# Side-chain swaps in an antibody Fv against a halobacterial ester cyclase

This site on an ester cyclase from Halobacteria mixes two kinds of chemistry. Valines and leucines on a helix and nearby loops offer nonpolar surface, but they lie among acidic residues, a lysine and a glutamine. A binder has to cover the former while leaving the latter with water or a polar partner.

Target sequence: MLTDSETQIVDRYVEEILSDDNFAVADEILAPDFVIHGLQTLRGRESFIEVQSTVLRKAFPDLTFDVEDMFGDGNKVGVRATIRGTHQGEYLGIAATGRQVEVETTMILRVSDGQIEEVWPVMDSLTWFQQLGAVPTMDWQEEE

Starting Fv: VH: QVQLQESGPGLVKPSQTLSLTCSFSGFPFNNFDINIGWIRQPSGKGLEWLAYISVYGITTYNPSLKSRLTISKDTSKNQVSLKITSVTAADTAVYFCARALSAVAQYWGQGTLVTVSS VL: DIQMTQSTSSLSASVGDRVTITCRASQRVSKYLAWYQQKPGKAVKLLIYYANLLRSGVPSRFSGSGSGTDYTLTISSLQQEDFATYFCQQVLSYPYTFGQGTKLEIK

Modelled complex:
Amino acid sequence: MLTDSETQIVDRYVEEILSDDNFAVADEILAPDFVIHGLQTLRGRESFIEVQSTVLRKAFPDLTFDVEDMFGDGNKVGVRATIRGTHQGEYLGIAATGRQVEVETTMILRVSDGQIEEVWPVMDSLTWFQQLGAVPTMDWQEEE
Amino acid sequence: QVQLQESGPGLVKPSQTLSLTCSFSGFPFNNFDINIGWIRQPSGKGLEWLAYISVYGITTYNPSLKSRLTISKDTSKNQVSLKITSVTAADTAVYFCARALSAVAQYWGQGTLVTVSS
Amino acid sequence: DIQMTQSTSSLSASVGDRVTITCRASQRVSKYLAWYQQKPGKAVKLLIYYANLLRSGVPSRFSGSGSGTDYTLTISSLQQEDFATYFCQQVLSYPYTFGQGTKLEIK
């Protein structure tokens, strides 16, 4: 069962940290020993902030995460969200393309003592790079 | 313990090719946000970024030197190398290896001096 | 190319002083600016990234501020170990250019 406090802290993480880059509240939302298991494991609040501020926000200044589903069991919260942004800055040494991205992500968050301790995100990386034009798309013809 | 160790020739004659190697340890080179590359400092002067390479082989070069620079990696040896062709006295500098997160150089080696002289 | 200017090449100060070092970009760098410390014979050290975020392990007497084209590094109470050369760098787009450096010396 998802509690009101779990809903609130996870909503704050997605809105204030992931979408708005409000790092001033990171100490309220993220545990001191915060860990996120993305493409690599980032340990500590500062390692995560470094990647968010120096990689993603530079490339996608309008990046947002929009929650589609949320559910809980024990001290874990599951989230399905949509990542949206426009490639308006340098990304991985590649100049801005102006392309828009819209991909799904899921994450499992472990919440304890009113803070997020650990996150396991999974993102649709193939669609992400296809939308950026870095990987060919597979175009299926559809009949009406 | 991220560690970066530069090695180079010390002395190179004008018109020759300068080759530098950075041996690194203490981290896996498998994150697409991480670059390894080179920054130099001529004696008594400021810092000049030269080149970065990613784990996927995406390279960026300082445009003012791009025709003379080649950066490469050897993942099996945990090494990144830089070549500078047709060197002149202007290429005399301390050369630093750096590990960067999206161009922010988080870790630097101690540097190695290369002198270009006849 | 974005040019980075540190108008002061050398600055004299005493232990305990508040010191401010400035850096100006020739065009907007939107807080994609880092500050580094260099001491002779030592590896260069990252202090500040994203204009105002302190690197883990850097003493809290260091702070960064600024936006657009104008940025500052402040040392609130200078310590003996802080005498060094300080560089700014824009990291918005390559070439990732540095300021000329400001050498902080003992008065």

Structures and binding changes alike come from a prediction model, and none is measured at the bench. Numbering is sequential along each chain. Binder residues are labelled heavy or light, and unlabelled residues belong to the target. Each mutant is built on the best design so far, the incumbent, and compared with it.

## Heavy F32→W

In CDR-H1, heavy F32 rests against target L39 and L92. Binding with tryptophan here is predicted to hold, and the starting design remains the incumbent.

The indole keeps both leucines and reaches F129, while light Y49 loses contact with T54. The extra reach appears to bring no net benefit.

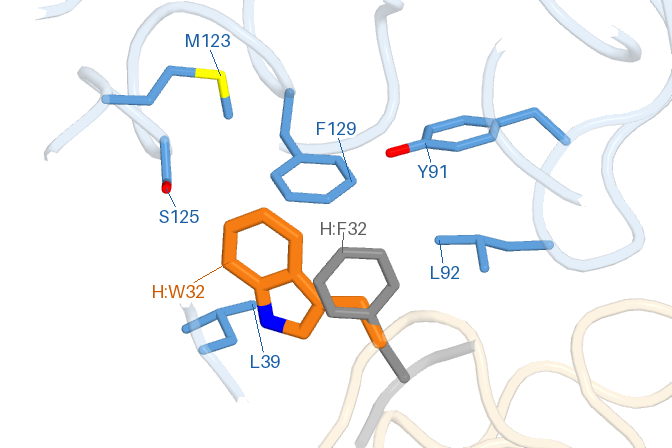
Heavy F32→W, with the old side chain gray, the new one orange, and target residues including L39, L92 and F129 blue. In every panel, a dashed line is a polar contact in that particular model; the text counts only contacts that most of the models share.

## Heavy F32→I

The same phenylalanine, touching target L39 and L92, becomes a smaller, branched isoleucine. Modelled binding improves greatly over the incumbent, and the swap is carried forward.

Isoleucine retains both leucines. Heavy L101 gains T54, although heavy N31 loses its hydrogen bond to Q40 and light Y49 leaves T54. A compact aliphatic group may fit the leucines better than either ring, but the contacts do not explain so large a gain.

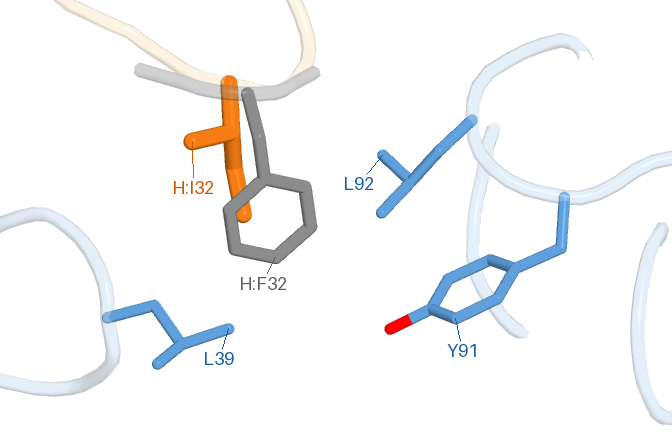
Heavy F32→I beside target L39, Y91 and L92.

## Light Y49→A

Light Y49, a framework residue lying against target E50, is cut back to alanine. The predicted outcome is a large loss of affinity, so the tyrosine stays.

The model cannot place this mutant reliably, leaving no new contacts to interpret. The ring may support the fit against the helix in a way that a methyl group cannot.

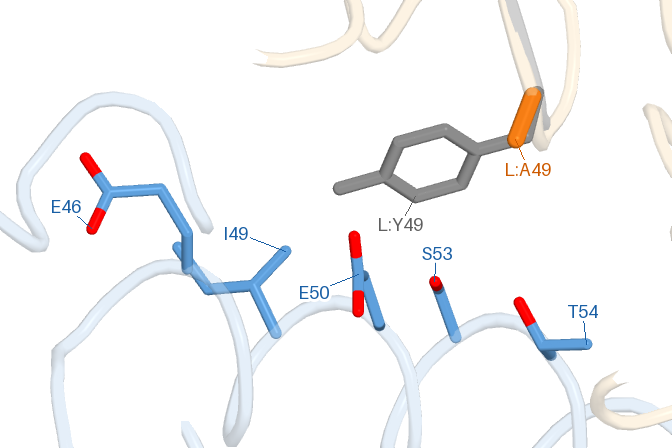
Light Y49→A laid onto the earlier design's pose, with target E46, E50, S53 and T54.

## Heavy D33→Y

Heavy D33 in CDR-H1 touches only target V55. From what the model says, tyrosine here likely enhances binding, and this mutant becomes the incumbent.

The ring spans Q40, V51, V55 and target L92. Neighbouring heavy I32 gives up that leucine but gains a backbone hydrogen bond to Q40. The likely advantage is that a carboxylate beside nonpolar surface gives way to a ring broad enough to bridge helix and loops.

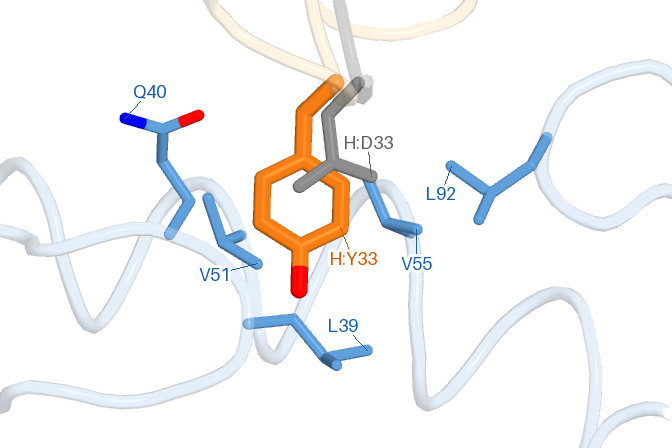
Heavy D33→Y among target Q40, V51, V55 and L92.

## Light Y96→W

Light Y96 in CDR-L3 makes a hydrogen bond to target E90. Swapping in tryptophan is expected to leave binding about as it is, and the incumbent stands.

The indole leans on E90 without that bond, while heavy S102 forms one to the same glutamate. One polar partner may simply substitute for another.

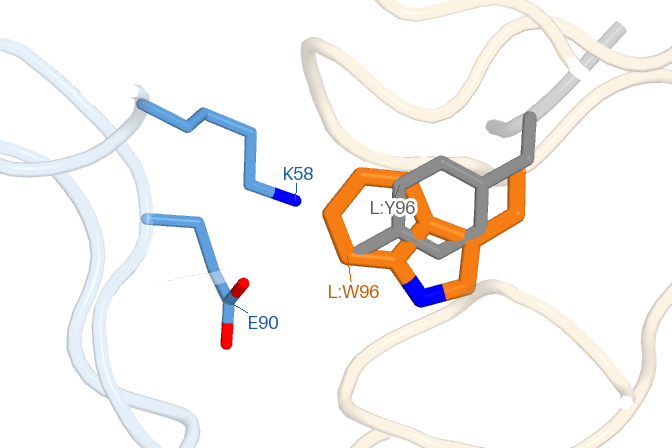
Light Y96→W near target K58 and E90.

## Heavy Y33→P

Proline replaces the CDR-H1 tyrosine that covers target Q40, V51, V55 and L92. Binding with this swap is predicted to worsen sharply, and it is dropped.

Proline reaches only V55. The heavy I32 backbone bond to Q40 disappears, as do the contacts of heavy L101 with T54 and light L92 with K58. New contacts from heavy I58 to I94 and light Y49 to T54 apparently cannot compensate. Losing the ring is the likely cost, and proline may also constrain the loop.

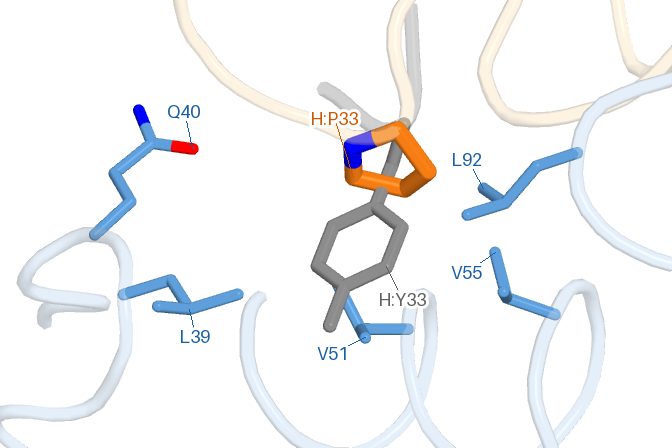
Heavy Y33→P with target Q40, V51, V55 and L92.

## Heavy S54→N and light L33→V

Neither heavy S54 in CDR-H2 nor light L33 in CDR-L1 touches the target consistently. With asparagine and valine in their respective places, computed binding improves over the incumbent, and both swaps are kept.

Heavy N54 hydrogen-bonds to the backbone of target L92, while light V33 makes no lasting contact. Heavy I32 now nestles against target Q40 and L92, and light Y32 bonds to the S53 backbone. The amide's longer reach is a plausible contributor, but an indirect effect of the valine cannot be separated from it.

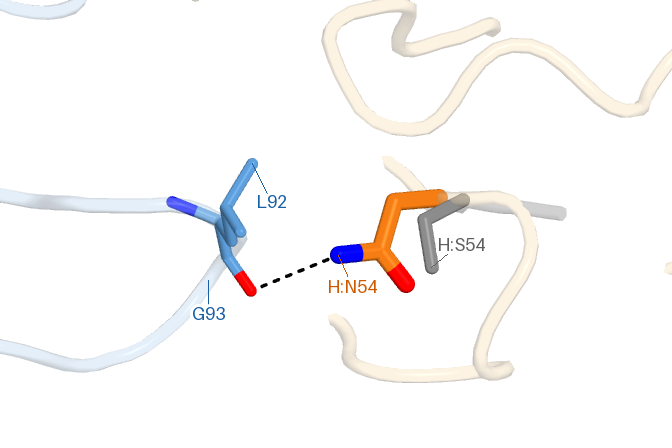
Heavy S54→N beside target L92 and G93.

## Light S56→D

Light S56 in CDR-L2 hydrogen-bonds to target E46 through both backbone and side chain. For aspartate, the predicted outcome is a loss of affinity, so serine remains.

The backbone bond survives, but the side-chain bond is gone and the new carboxylate sits against E46. Repulsion between the two acids probably adds to the cost of losing a donor.

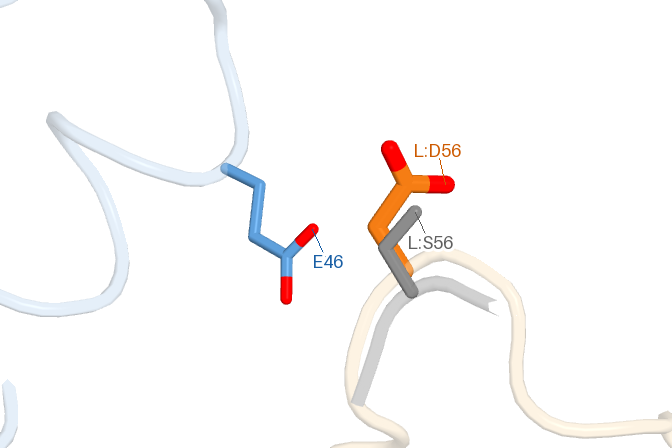
Light S56→D next to target E46.

## Heavy L101→Q

Heavy L101 in CDR-H3 lies along the target helix, touching E50, V51, T54 and V55. According to the model, glutamine here likely diminishes binding by a wide margin, and the incumbent is unchanged.

Glutamine bonds to E50 and keeps V51 but loses T54 and V55. Heavy I32 loses L39 and its bond to Q40, and heavy N54 loses its bond to target L92, while light Y94 and light Y96 settle against E90. A polar amide seems a poor cover for this largely nonpolar patch, and the disturbance appears to spread to neighbouring loops.

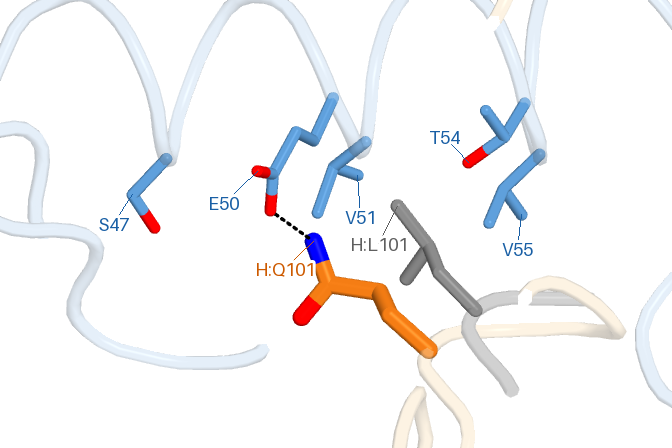
Heavy L101→Q facing target E50, V51, T54 and V55.

## Heavy Y33→V

Heavy Y33, which bridges target Q40, V51, V55 and L92, now becomes valine. The swap is expected to weaken binding severely and is not kept.

Valine touches only V55, and heavy I32 loses its hold on L39 and Q40. Light Y94 and light Y96 gain contacts with E90. Aspartate, proline and valine all fall short of tyrosine here, which suggests that the position needs reach and that hydrophobicity alone is insufficient.

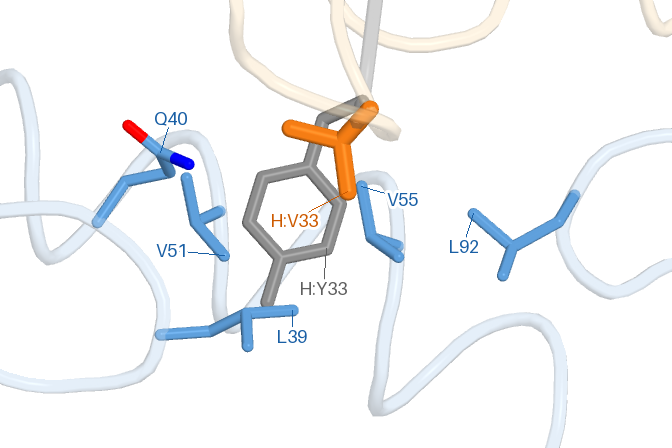
Heavy Y33→V among target L39, Q40, V51, V55 and L92.

## Heavy Y56→F and light V29→I

Heavy Y56 in CDR-H2 only grazes target L92, and light V29 in CDR-L1 has no persistent target contact. Binding with the two swaps is predicted to improve, and both pass into the incumbent.

Neither new side chain engages the target steadily. Elsewhere, light Y50 gains packing against D21 and F23, and light Y32 loses a bond to the R57 backbone. A small adjustment of the loops could be responsible, but the contacts offer no direct explanation, and neither swap can be credited alone.

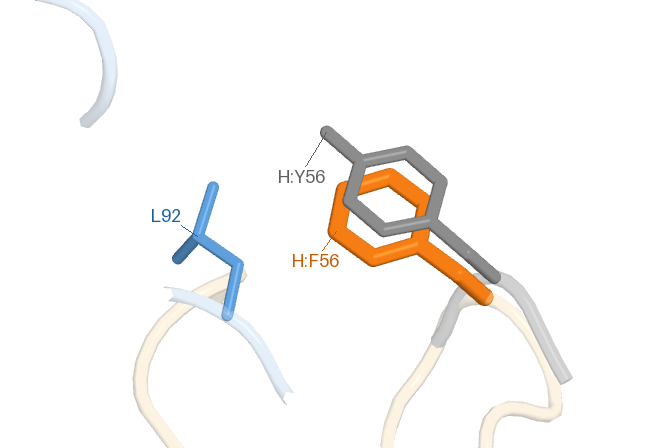
Heavy Y56→F near target L92.

## Light Y49→R

The framework tyrosine against target E50 becomes arginine. Modelled binding deteriorates relative to the incumbent, so tyrosine is retained.

Arginine still touches E50 and hydrogen-bonds to S53, but forms no salt bridge. Heavy L101 loses V51, and light Y50 loses both its bond and its packing with D21. Taken with the alanine mutant, this suggests that the ring's shape matters more than a complementary charge.

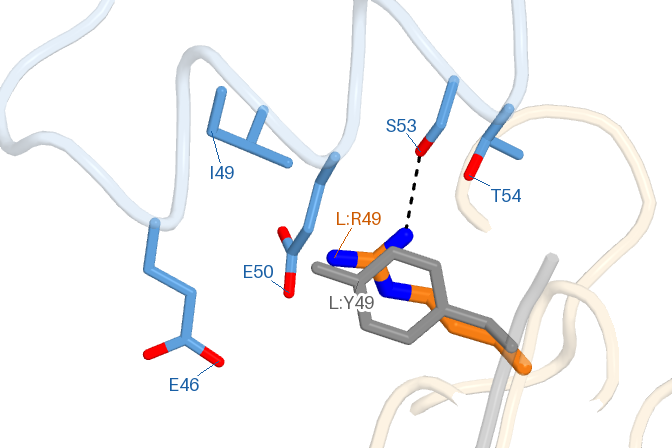
Light Y49→R alongside target E46, E50, S53 and T54.

## Heavy I58→R

Heavy I58 in CDR-H2 sits against target G93. With arginine, the predicted outcome is essentially no change in affinity, and isoleucine stays.

Arginine makes the same contact and finds no charged partner. Its aliphatic stem may do the isoleucine's job while its tip remains in water.

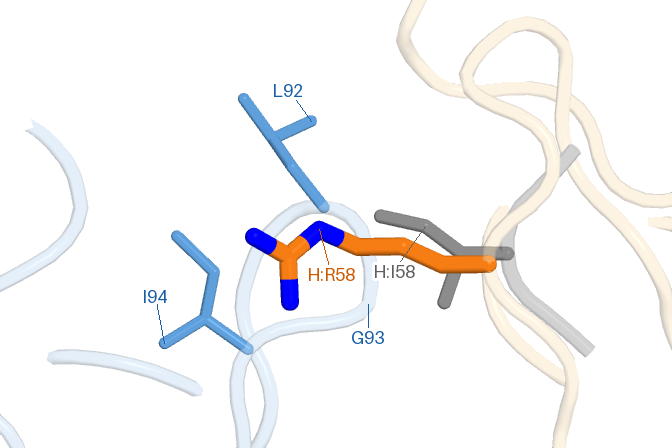
Heavy I58→R by target L92, G93 and I94.

## Heavy N31→F

Heavy N31 in CDR-H1 rests on target Q40. By the model's account, phenylalanine likely has no appreciable effect on binding, and the swap is not adopted.

The ring keeps Q40 and adds L42 and V51. Heavy N30 gains a backbone bond to Q40, but heavy Y33 loses contact with that glutamine. The two rings may be competing for the same surface, offsetting the gains.

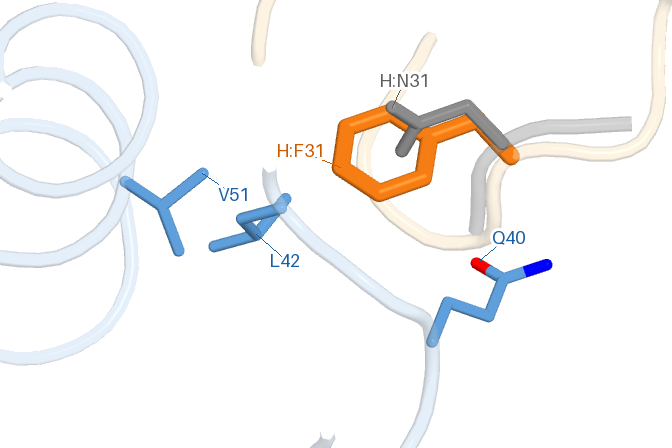
Heavy N31→F with target Q40, L42 and V51.

## The resulting Fv

The best design is the incumbent established by heavy Y56→F with light V29→I. It also carries heavy F32→I, heavy D33→Y, heavy S54→N and light L33→V. Its predicted binding is far better than that of the start, and its interface is modelled with confidence.

Final Fv: VH: QVQLQESGPGLVKPSQTLSLTCSFSGFPFNNIYINIGWIRQPSGKGLEWLAYINVFGITTYNPSLKSRLTISKDTSKNQVSLKITSVTAADTAVYFCARALSAVAQYWGQGTLVTVSS VL: DIQMTQSTSSLSASVGDRVTITCRASQRISKYVAWYQQKPGKAVKLLIYYANLLRSGVPSRFSGSGSGTDYTLTISSLQQEDFATYFCQQVLSYPYTFGQGTKLEIK

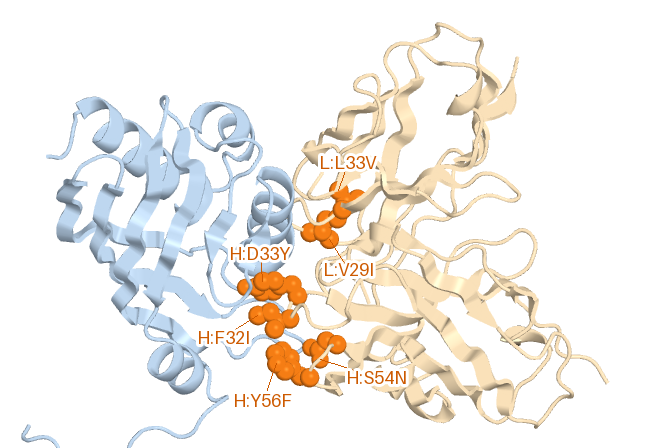
The whole final complex, with the target pale blue, the binder pale orange, and side chains that differ from the start as orange spheres.

## What this target wants from a binder

The predictions favor a closely fitted nonpolar core over target L39, V51, V55 and L92. At heavy 32 they prefer compact isoleucine to an aromatic ring. At heavy 33 they prefer tyrosine, which reaches from helix to loops, and at heavy 101 a leucine lying along the helix. Tyrosine is also favored at light 49, even though it belongs to the framework.

Around that core, the favored design supplies hydrogen bonds: light S56 to E46, heavy Q106 to E50, heavy S102 to K58, light Y96 to E90, and heavy N54 to the backbone of target L92. Light K31 and light Y50 engage D21. Most of these are not tested individually, though light 56 does better with a neutral donor than with an acid.

The predictions argue against short side chains at heavy 33, a polar amide at heavy 101, a negative charge beside E46, and removal of the ring at light 49. Larger residues at heavy 31, heavy 58 and light 96 are tolerated without computed gain, so added bulk or contact alone is a poor guide to a better design.